# Reshaping a nanobody against a streptococcal response regulator

The starting design is a nanobody set against the strands and loops of a LytR/AlgR family response regulator transcription factor from Streptococcus. All structures and outcomes here are computed, and none rests on a binding measurement.

Target sequence: MTDAELQEAIDSVLLHAYHNLSQTVSESAFVFKNGHSHIQVPFADILYFETSPTIHKVVLTTKSGHMEFYGKVSDIAKADDRLYQSHRSFVVNPENIVEVDRTNGIVHFENGESCFFSKLKLRGLIDRIEGR

Starting nanobody: QVQLQESGGGLVQAGGSLRLSCAASGSIDGIFKLGWYRQAPGKLRELVAAILSDGKTSYADSVKGRFTISRDNAKNTVYLQMNSLKAEDTAVYYCNARVQDDDDAYSYWGQGTQVTVSS

The two are predicted to dock like this:
């Protein structure tokens, strides 16, 4: 096999792997259903969920904005193990975290949104960020 | 608890300017982030600009270069200077404060102020 033939074979394998990965990611969704709510959003758009001031509701913050629905953050964390409950009031998507401020207990996301993590959850949060 | 009082909204012609103000009062020592969000009819509420307690700022891409967030610590007031306004900036603007208290986190919202940009 010539060097040119080897390079073409390598390039073809990488392109195929990229397309397969891209299709898997593009089809990935977060789905949450309960007696009052049925939400479905692309997983990659999720930044975090937060307990709402309105009783029995959560606020989902996505790359495009906020939405509110019936639920609890602990149930959200159980519904999809890709999510991480960083705080009793917050469940984050580690894939979208751009910075962790360990001193102030703050998680930062790419669009300027931020939320909190508790000290007891820091190690697990870092593990999720590093293993994503 | 934190109370937020917004002011400065109104009707303005495209290309014009407005300055929004949000005065924070109450238990304000724990505020780590003050910011402005907006919601246009039929759209989700979105972040416009934020300023952290250390002075770092962030902006939505759609407003970078036109809007400036600042604060006056002596007055516990955050400002949003909005220049070169466009029709798509028409929305209800909400002030938001994020407060950290040991292991608890709280978010407080103002009542909203309407900004309408006319041609």
């Amino acid at each position: 096999m010539t060097d040119a033939e080897l390079q073409e074979a390598i390039d073809s394998v990488l392109l195929h792997a990229y397309h397969n990965l891209s299709q898997t990611v593009s089809e990935s969704a977060f789905v949450f259903k309960n007696g009052h709510s049925h939400i479905q959003v692309p997983f990659a758009d999720i930044l975090y969920f937060e307990t709402s001031p309105t009783i029995h509701k959560v606020v989902l913050t996505t790359k495009s904005g906020h939405m509110e629905f019936y639920g609890k953050v602990s149930d959200i964390a159980k519904a999809d193990d890709r999510l991480y409950q960083s705080h009793r009031s917050f469940v984050v998507n580690p894939e979208n975290i751009v910075e962790v401020d360990r001193t102030n207990g703050i998680v930062h996301f790419e669009n300027g949104e931020s939320c909190f993590f508790s000290k007891l959850k820091l190690r697990g949060l870092i593990d999720r960020i590093e293993g994503r | 608890q934190v109370q937020l009082q917004e002011s400065g909204g109104g009707l303005v012609q495209a290309g014009g300017s407005l300055r929004l103000s949000c005065a924070a009062s109450g238990s304000i020592d724990g505020i780590f982030k003050l910011g402005w969000y907006r919601q246009a009819p039929g759209k989700l509420r979105e972040l416009v600009a934020a300023i952290l307690s250390d002075g770092k700022t962030s902006y939505a891409d759609s407003v970078k270069g036109r809007f400036t967030i600042s604060r006056d610590n002596a007055k516990n007031t955050v400002y949003l200077q909005m220049n070169s306004l466009k029709a798509e900036d028409t929305a209800v603007y909400y002030c938001n404060a994020r407060v950290q208290d040991d292991d608890d986190a709280y978010s407080y919202w103002g009542q909203g102020t309407q900004v309408t940009v006319s041609s």

Numbering is sequential along each chain. The binder's framework supplies Tyr37, Leu44, Arg45, Leu47 and Trp109, which cover the target's Gly65 to Met67, Gly112 and Glu113. From CDR1, Phe32 rests on target Ile106 and Phe116, while Lys33 pairs with target Glu113. CDR3 reaches target Phe90 and Phe116 and forms salt bridges to target Glu50 and Arg88.

Each variant makes replacements in the binder and is compared with the baseline, the best design so far.

## Q100L

Gln100 in CDR3 lies against target Phe116. The replacement is predicted to be helpful and enters the baseline. Leucine keeps the contact, and its nonpolar side chain probably suits the aromatic ring better than an amide.

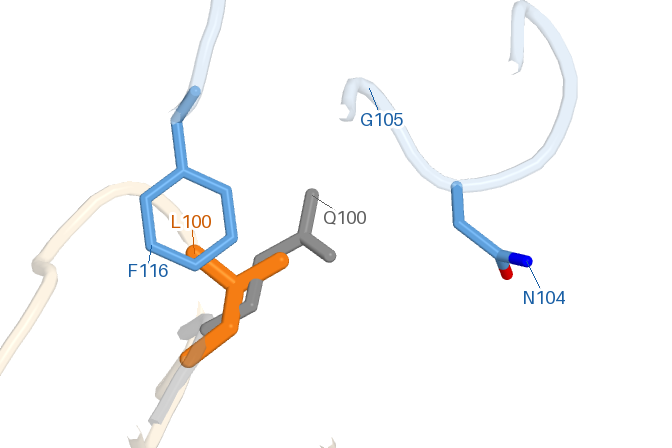
Q100L near target Asn104, Gly105 and Phe116, with the old side chain gray, the new one orange and target residues blue. Dashes in these pictures mark polar contacts in a single prediction; a bond that most other predictions lack is treated as absent in the text.

## Y59K, D103S and A105S

Tyr59 in CDR2 grazes target Asn111. In CDR3, Asp103 bonds to target His87 and Arg88, and Ala105 sits on target Phe90 and Phe116. This combination is predicted to be harmful, so the baseline stays. Lys59 remains peripheral, Ser103 makes only a backbone hydrogen bond with target Arg88, and Ser105 loses target Phe116. The lost salt bridge or the reduced nonpolar contact could be responsible.

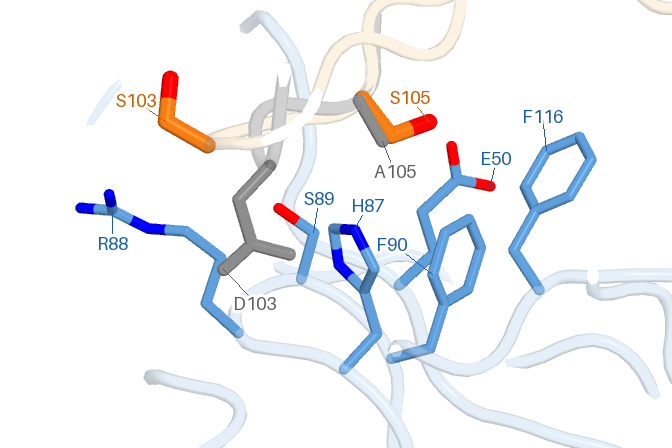
A105S and D103S near target His87, Arg88, Phe90 and Phe116, with the old binder laid onto the new pose.

## R98M and L100I

Arg98 in CDR3 hydrogen-bonds to target Tyr48 and pairs with target Glu50, while Leu100 contacts target Phe116. Predicted to be harmful, the pair is dropped. Met98 trades those polar bonds for contact with target Tyr48 and Phe90. Ile100 still meets target Phe116, but binder Ala105 no longer does. These losses may outweigh small gains in CDR1 and CDR2.

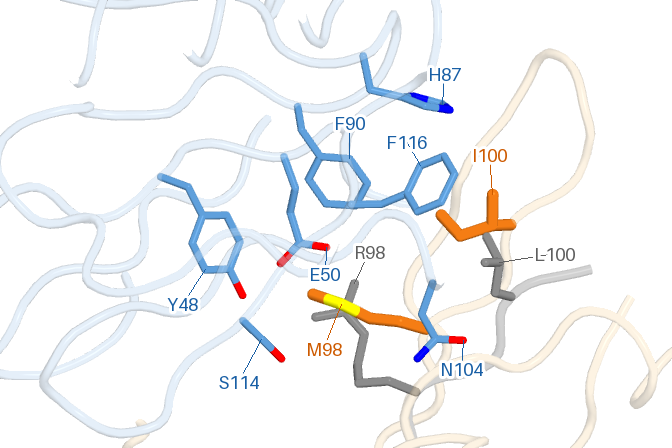
R98M and L100I near target Tyr48, Glu50, Phe90 and Phe116.

## K33S and S58T

Lys33 bonds to target Glu113 and Ser114, and Ser58 in CDR2 brushes target Gly112. Together the replacements are predicted to be harmful and are not kept. Thr58 fits more closely against that glycine, but Ser33 has no lasting contact, perhaps because it is too small to reach.

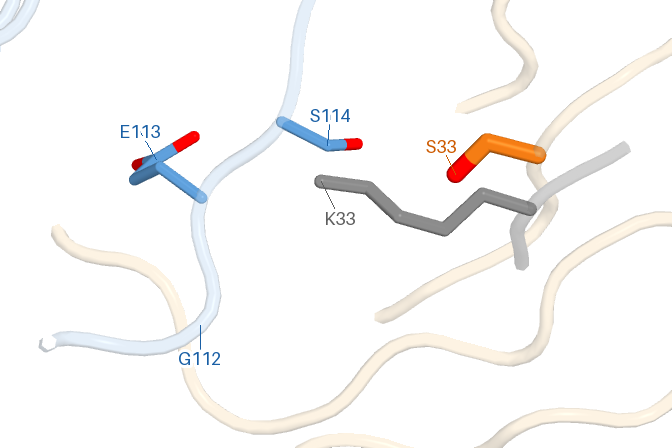
K33S near target Gly112, Glu113 and Ser114.

## V99L, D104Q and A105L

In CDR3, Val99 skims target Phe116, Asp104 pairs with target Arg88, and Ala105 meets target Phe90 and Phe116. The variant is predicted to be very harmful and is discarded. It has no reliable modelled placement, so contacts cannot explain the result. Crowding by the leucines or loss of the charge are possibilities.

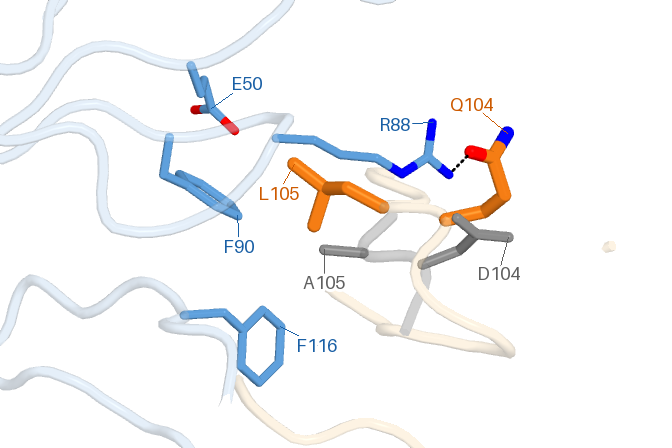
A105L and D104Q with target Glu50, Arg88, Phe90 and Phe116.

## L52F and K56R

In CDR2, Leu52 only just reaches target His108, and Lys56 forms a salt bridge with target Glu99. These replacements are predicted to be helpful, and both join the baseline. Phe52 lies against target His108 and Ser114, while Arg56 keeps the bridge and also meets the histidine. Their broad, flat groups probably cover this strand surface better.

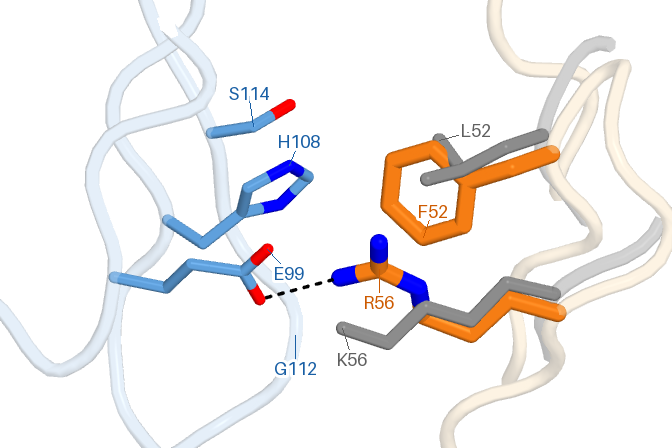
L52F and K56R near target Glu99, His108 and Ser114.

## F32Q and S107T

Phe32 covers target Ile106 and Phe116, whereas Ser107 in CDR3 has no stable partner. The pair is predicted to be helpful and is carried forward. Gln32 retains only the Phe116 contact, Thr107 hydrogen-bonds to target Glu50, and binder Arg98 now touches target Phe116. The new contacts may more than repay the lost ring.

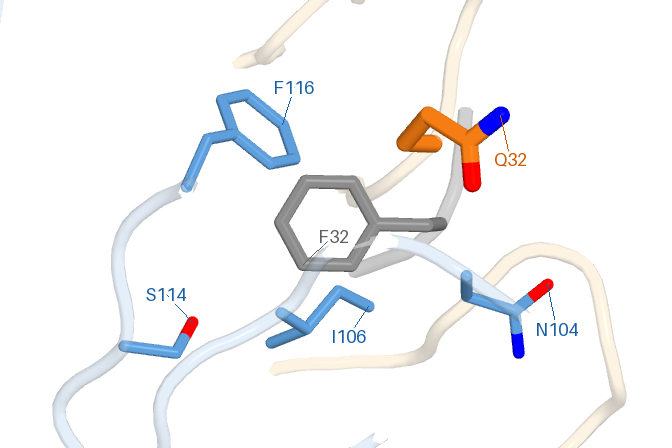
F32Q near target Ile106 and Phe116.

## D54Q, R56G and Y59A

In CDR2, Asp54 sits near the like charge of target Asp101, Arg56 engages target Glu99 and His108, and Tyr59 grazes target Asn111. The set is predicted to be strongly harmful, leaving the baseline unchanged. Gln54 removes the repulsion and hydrogen-bonds to target Asn104, and Ala59 stays marginal. Gly56 loses both partners, which is the likeliest cost.

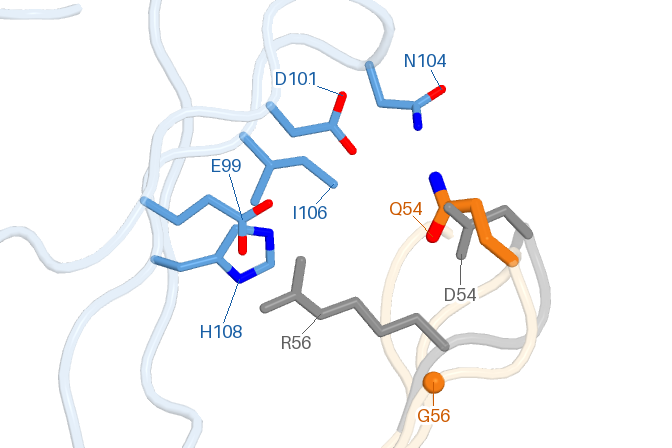
D54Q and R56G near target Glu99, Asp101, Asn104 and His108.

## F52W and R56Y

Phe52 now spans target Ile106, His108 and Ser114, and Arg56 holds target Glu99 and His108. This variant is predicted to be very harmful and is set aside. Trp52 keeps the same partners and Tyr56 still meets the histidine, but the salt bridge is gone. The missing charge probably matters, though tryptophan's bulk may contribute.

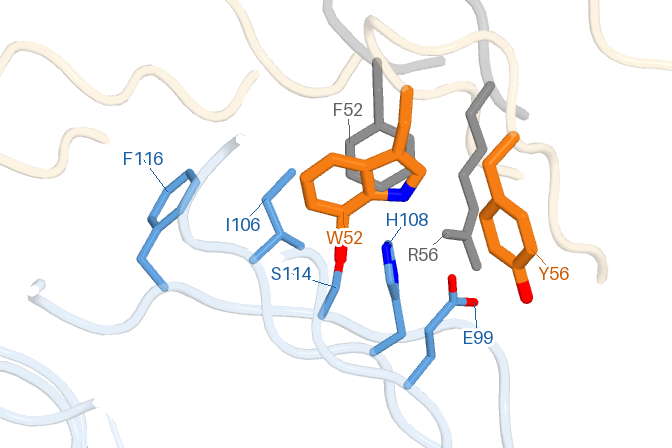
F52W and R56Y near target Glu99, Ile106, His108 and Ser114.

## F52H and D104W

Phe52 rests on target Ile106, His108 and Ser114, while Asp104 pairs with target Arg88. Predicted to be markedly harmful, these replacements are rejected. His52 hydrogen-bonds to the serine but loses the isoleucine, and Trp104 leans on the arginine without balancing its charge. Either loss could explain the decline.

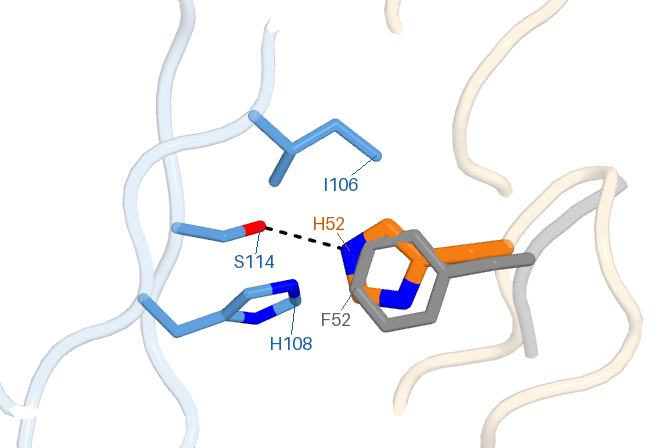
F52H near target Ile106, His108 and Ser114.

## R56K and L100Q

Arg56 contacts target Glu99 and His108, and Leu100 contacts target Phe116. Restoring both starting residues is predicted to be harmful, so the baseline holds. Lys56 keeps the bridge but loses the histidine, and Gln100 returns a polar group to the phenylalanine. Both plausibly contribute.

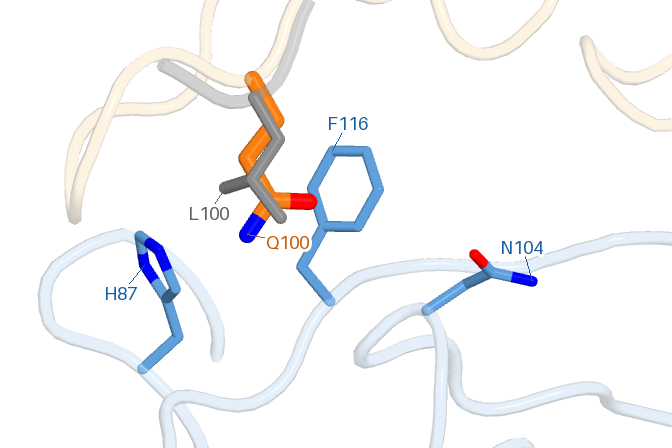
L100Q near target His87, Asn104 and Phe116.

## L100E

Leu100, against target Phe116, is now replaced alone. The change is predicted to be harmful and is not retained. Glutamate still touches the ring, but shielding a charge from water beside a nonpolar surface is probably costly.

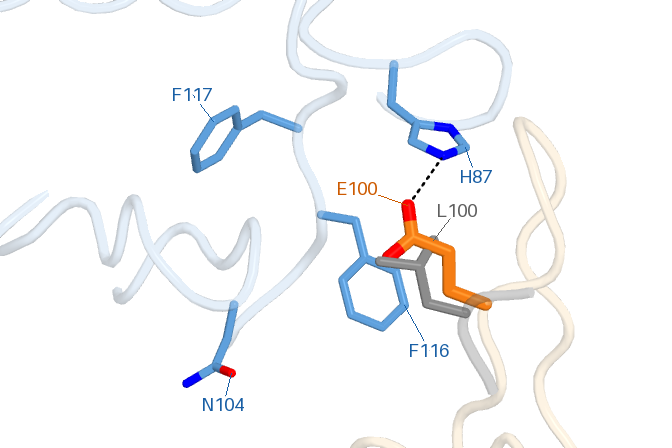
L100E near target His87, Phe116 and Phe117.

## S53I and D101I

Neither Ser53 in CDR2 nor Asp101 in CDR3 has a persistent target contact. The two isoleucines are predicted to be helpful and enter the baseline. Ile53 reaches target Asn104, and binder Arg98 gains target Phe90, while Ile101 remains without a partner. The added contact surface may account for the gain.

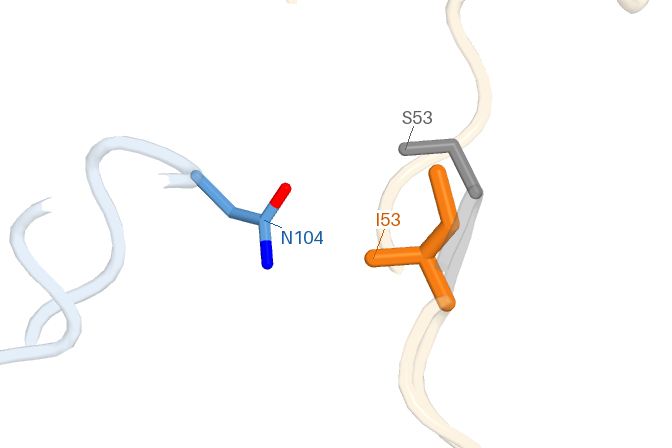
S53I beside target Asn104.

## R98K

Arg98 now bonds to target Tyr48, Glu50 and the Ser114 backbone, and lies against target Phe90 and Phe116. On its own, lysine is predicted to be harmful, and the baseline keeps arginine. Lys98 retains only Glu50 and Phe116 among those partners. In this setting, its single amino group apparently cannot match arginine's wider network.

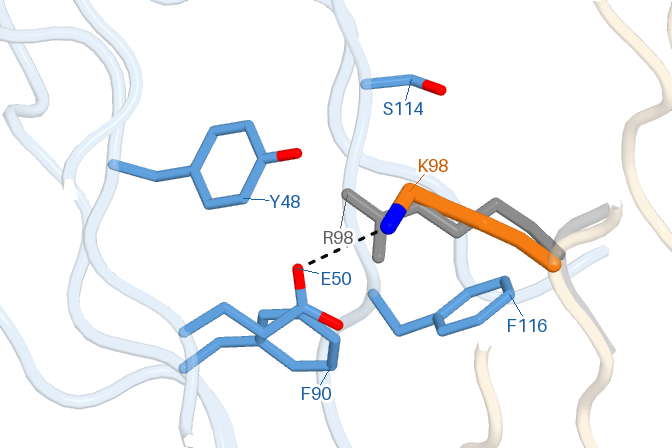
R98K near target Tyr48, Glu50, Phe90, Ser114 and Phe116.

## K33V, R98K and D102G

Lys33 by now only brushes target Ser114, Arg98 retains its network around target Glu50, and Asp102 in CDR3 has no regular partner. Together, these replacements are predicted to be helpful, and all are kept. Val33 lightly touches target Ile106 and Ser114, and binder Gln32 regains Ile106. Lys98 rests on target Ser114 and Phe116 without a salt bridge, and Gly102 stays clear.

The contacts do not readily explain this gain. Since R98K alone is unfavorable, the benefit presumably comes from its companions or from the combination.

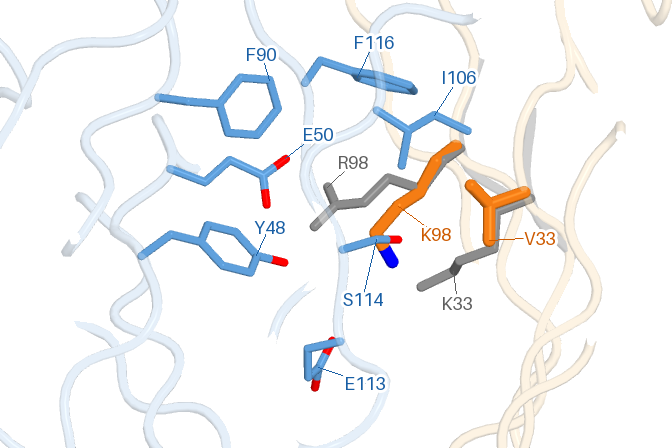
R98K and K33V near target Glu50, Ile106, Ser114 and Phe116.

## What the predictions favor

That last variant is the best overall, predicted to be far better than the start and with a confidently modelled interface. It carries F32Q, K33V, L52F, S53I, K56R, R98K, L100L's leucine from the first variant (Q100L), D101I, D102G and S107T.

Final nanobody: QVQLQESGGGLVQAGGSLRLSCAASGSIDGIQVLGWYRQAPGKLRELVAAIFIDGRTSYADSVKGRFTISRDNAKNTVYLQMNSLKAEDTAVYYCNAKVLIGDDAYTYWGQGTQVTVSS

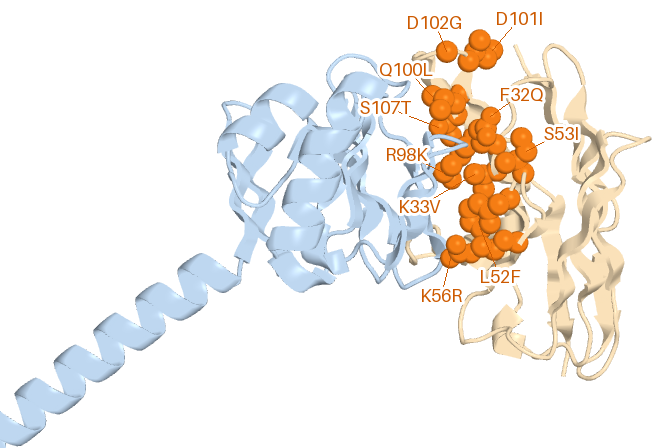
The final complex, with the target pale blue, the binder pale orange and side chains that differ from the start as orange spheres.

The predictions favor close cover of target Phe116, with leucine rather than glutamine or glutamate at binder position 100. They also favor binder Phe52 across target Ile106, His108 and Ser114, and binder Arg56 pairing with target Glu99 while touching His108. The best design keeps small Ala105 against target Phe90 and Phe116, acidic Asp104 opposite target Arg88, and Thr107 bonded to target Glu50. Its framework contacts around target His66 and Glu113 persist, though those binder positions are never varied.

The largest predicted setbacks accompany removal of the charge at binder position 56 or 104, always alongside other replacements, so those changes are best avoided. Positions 33 and 98 depend on context, and the best design needs a salt bridge from neither.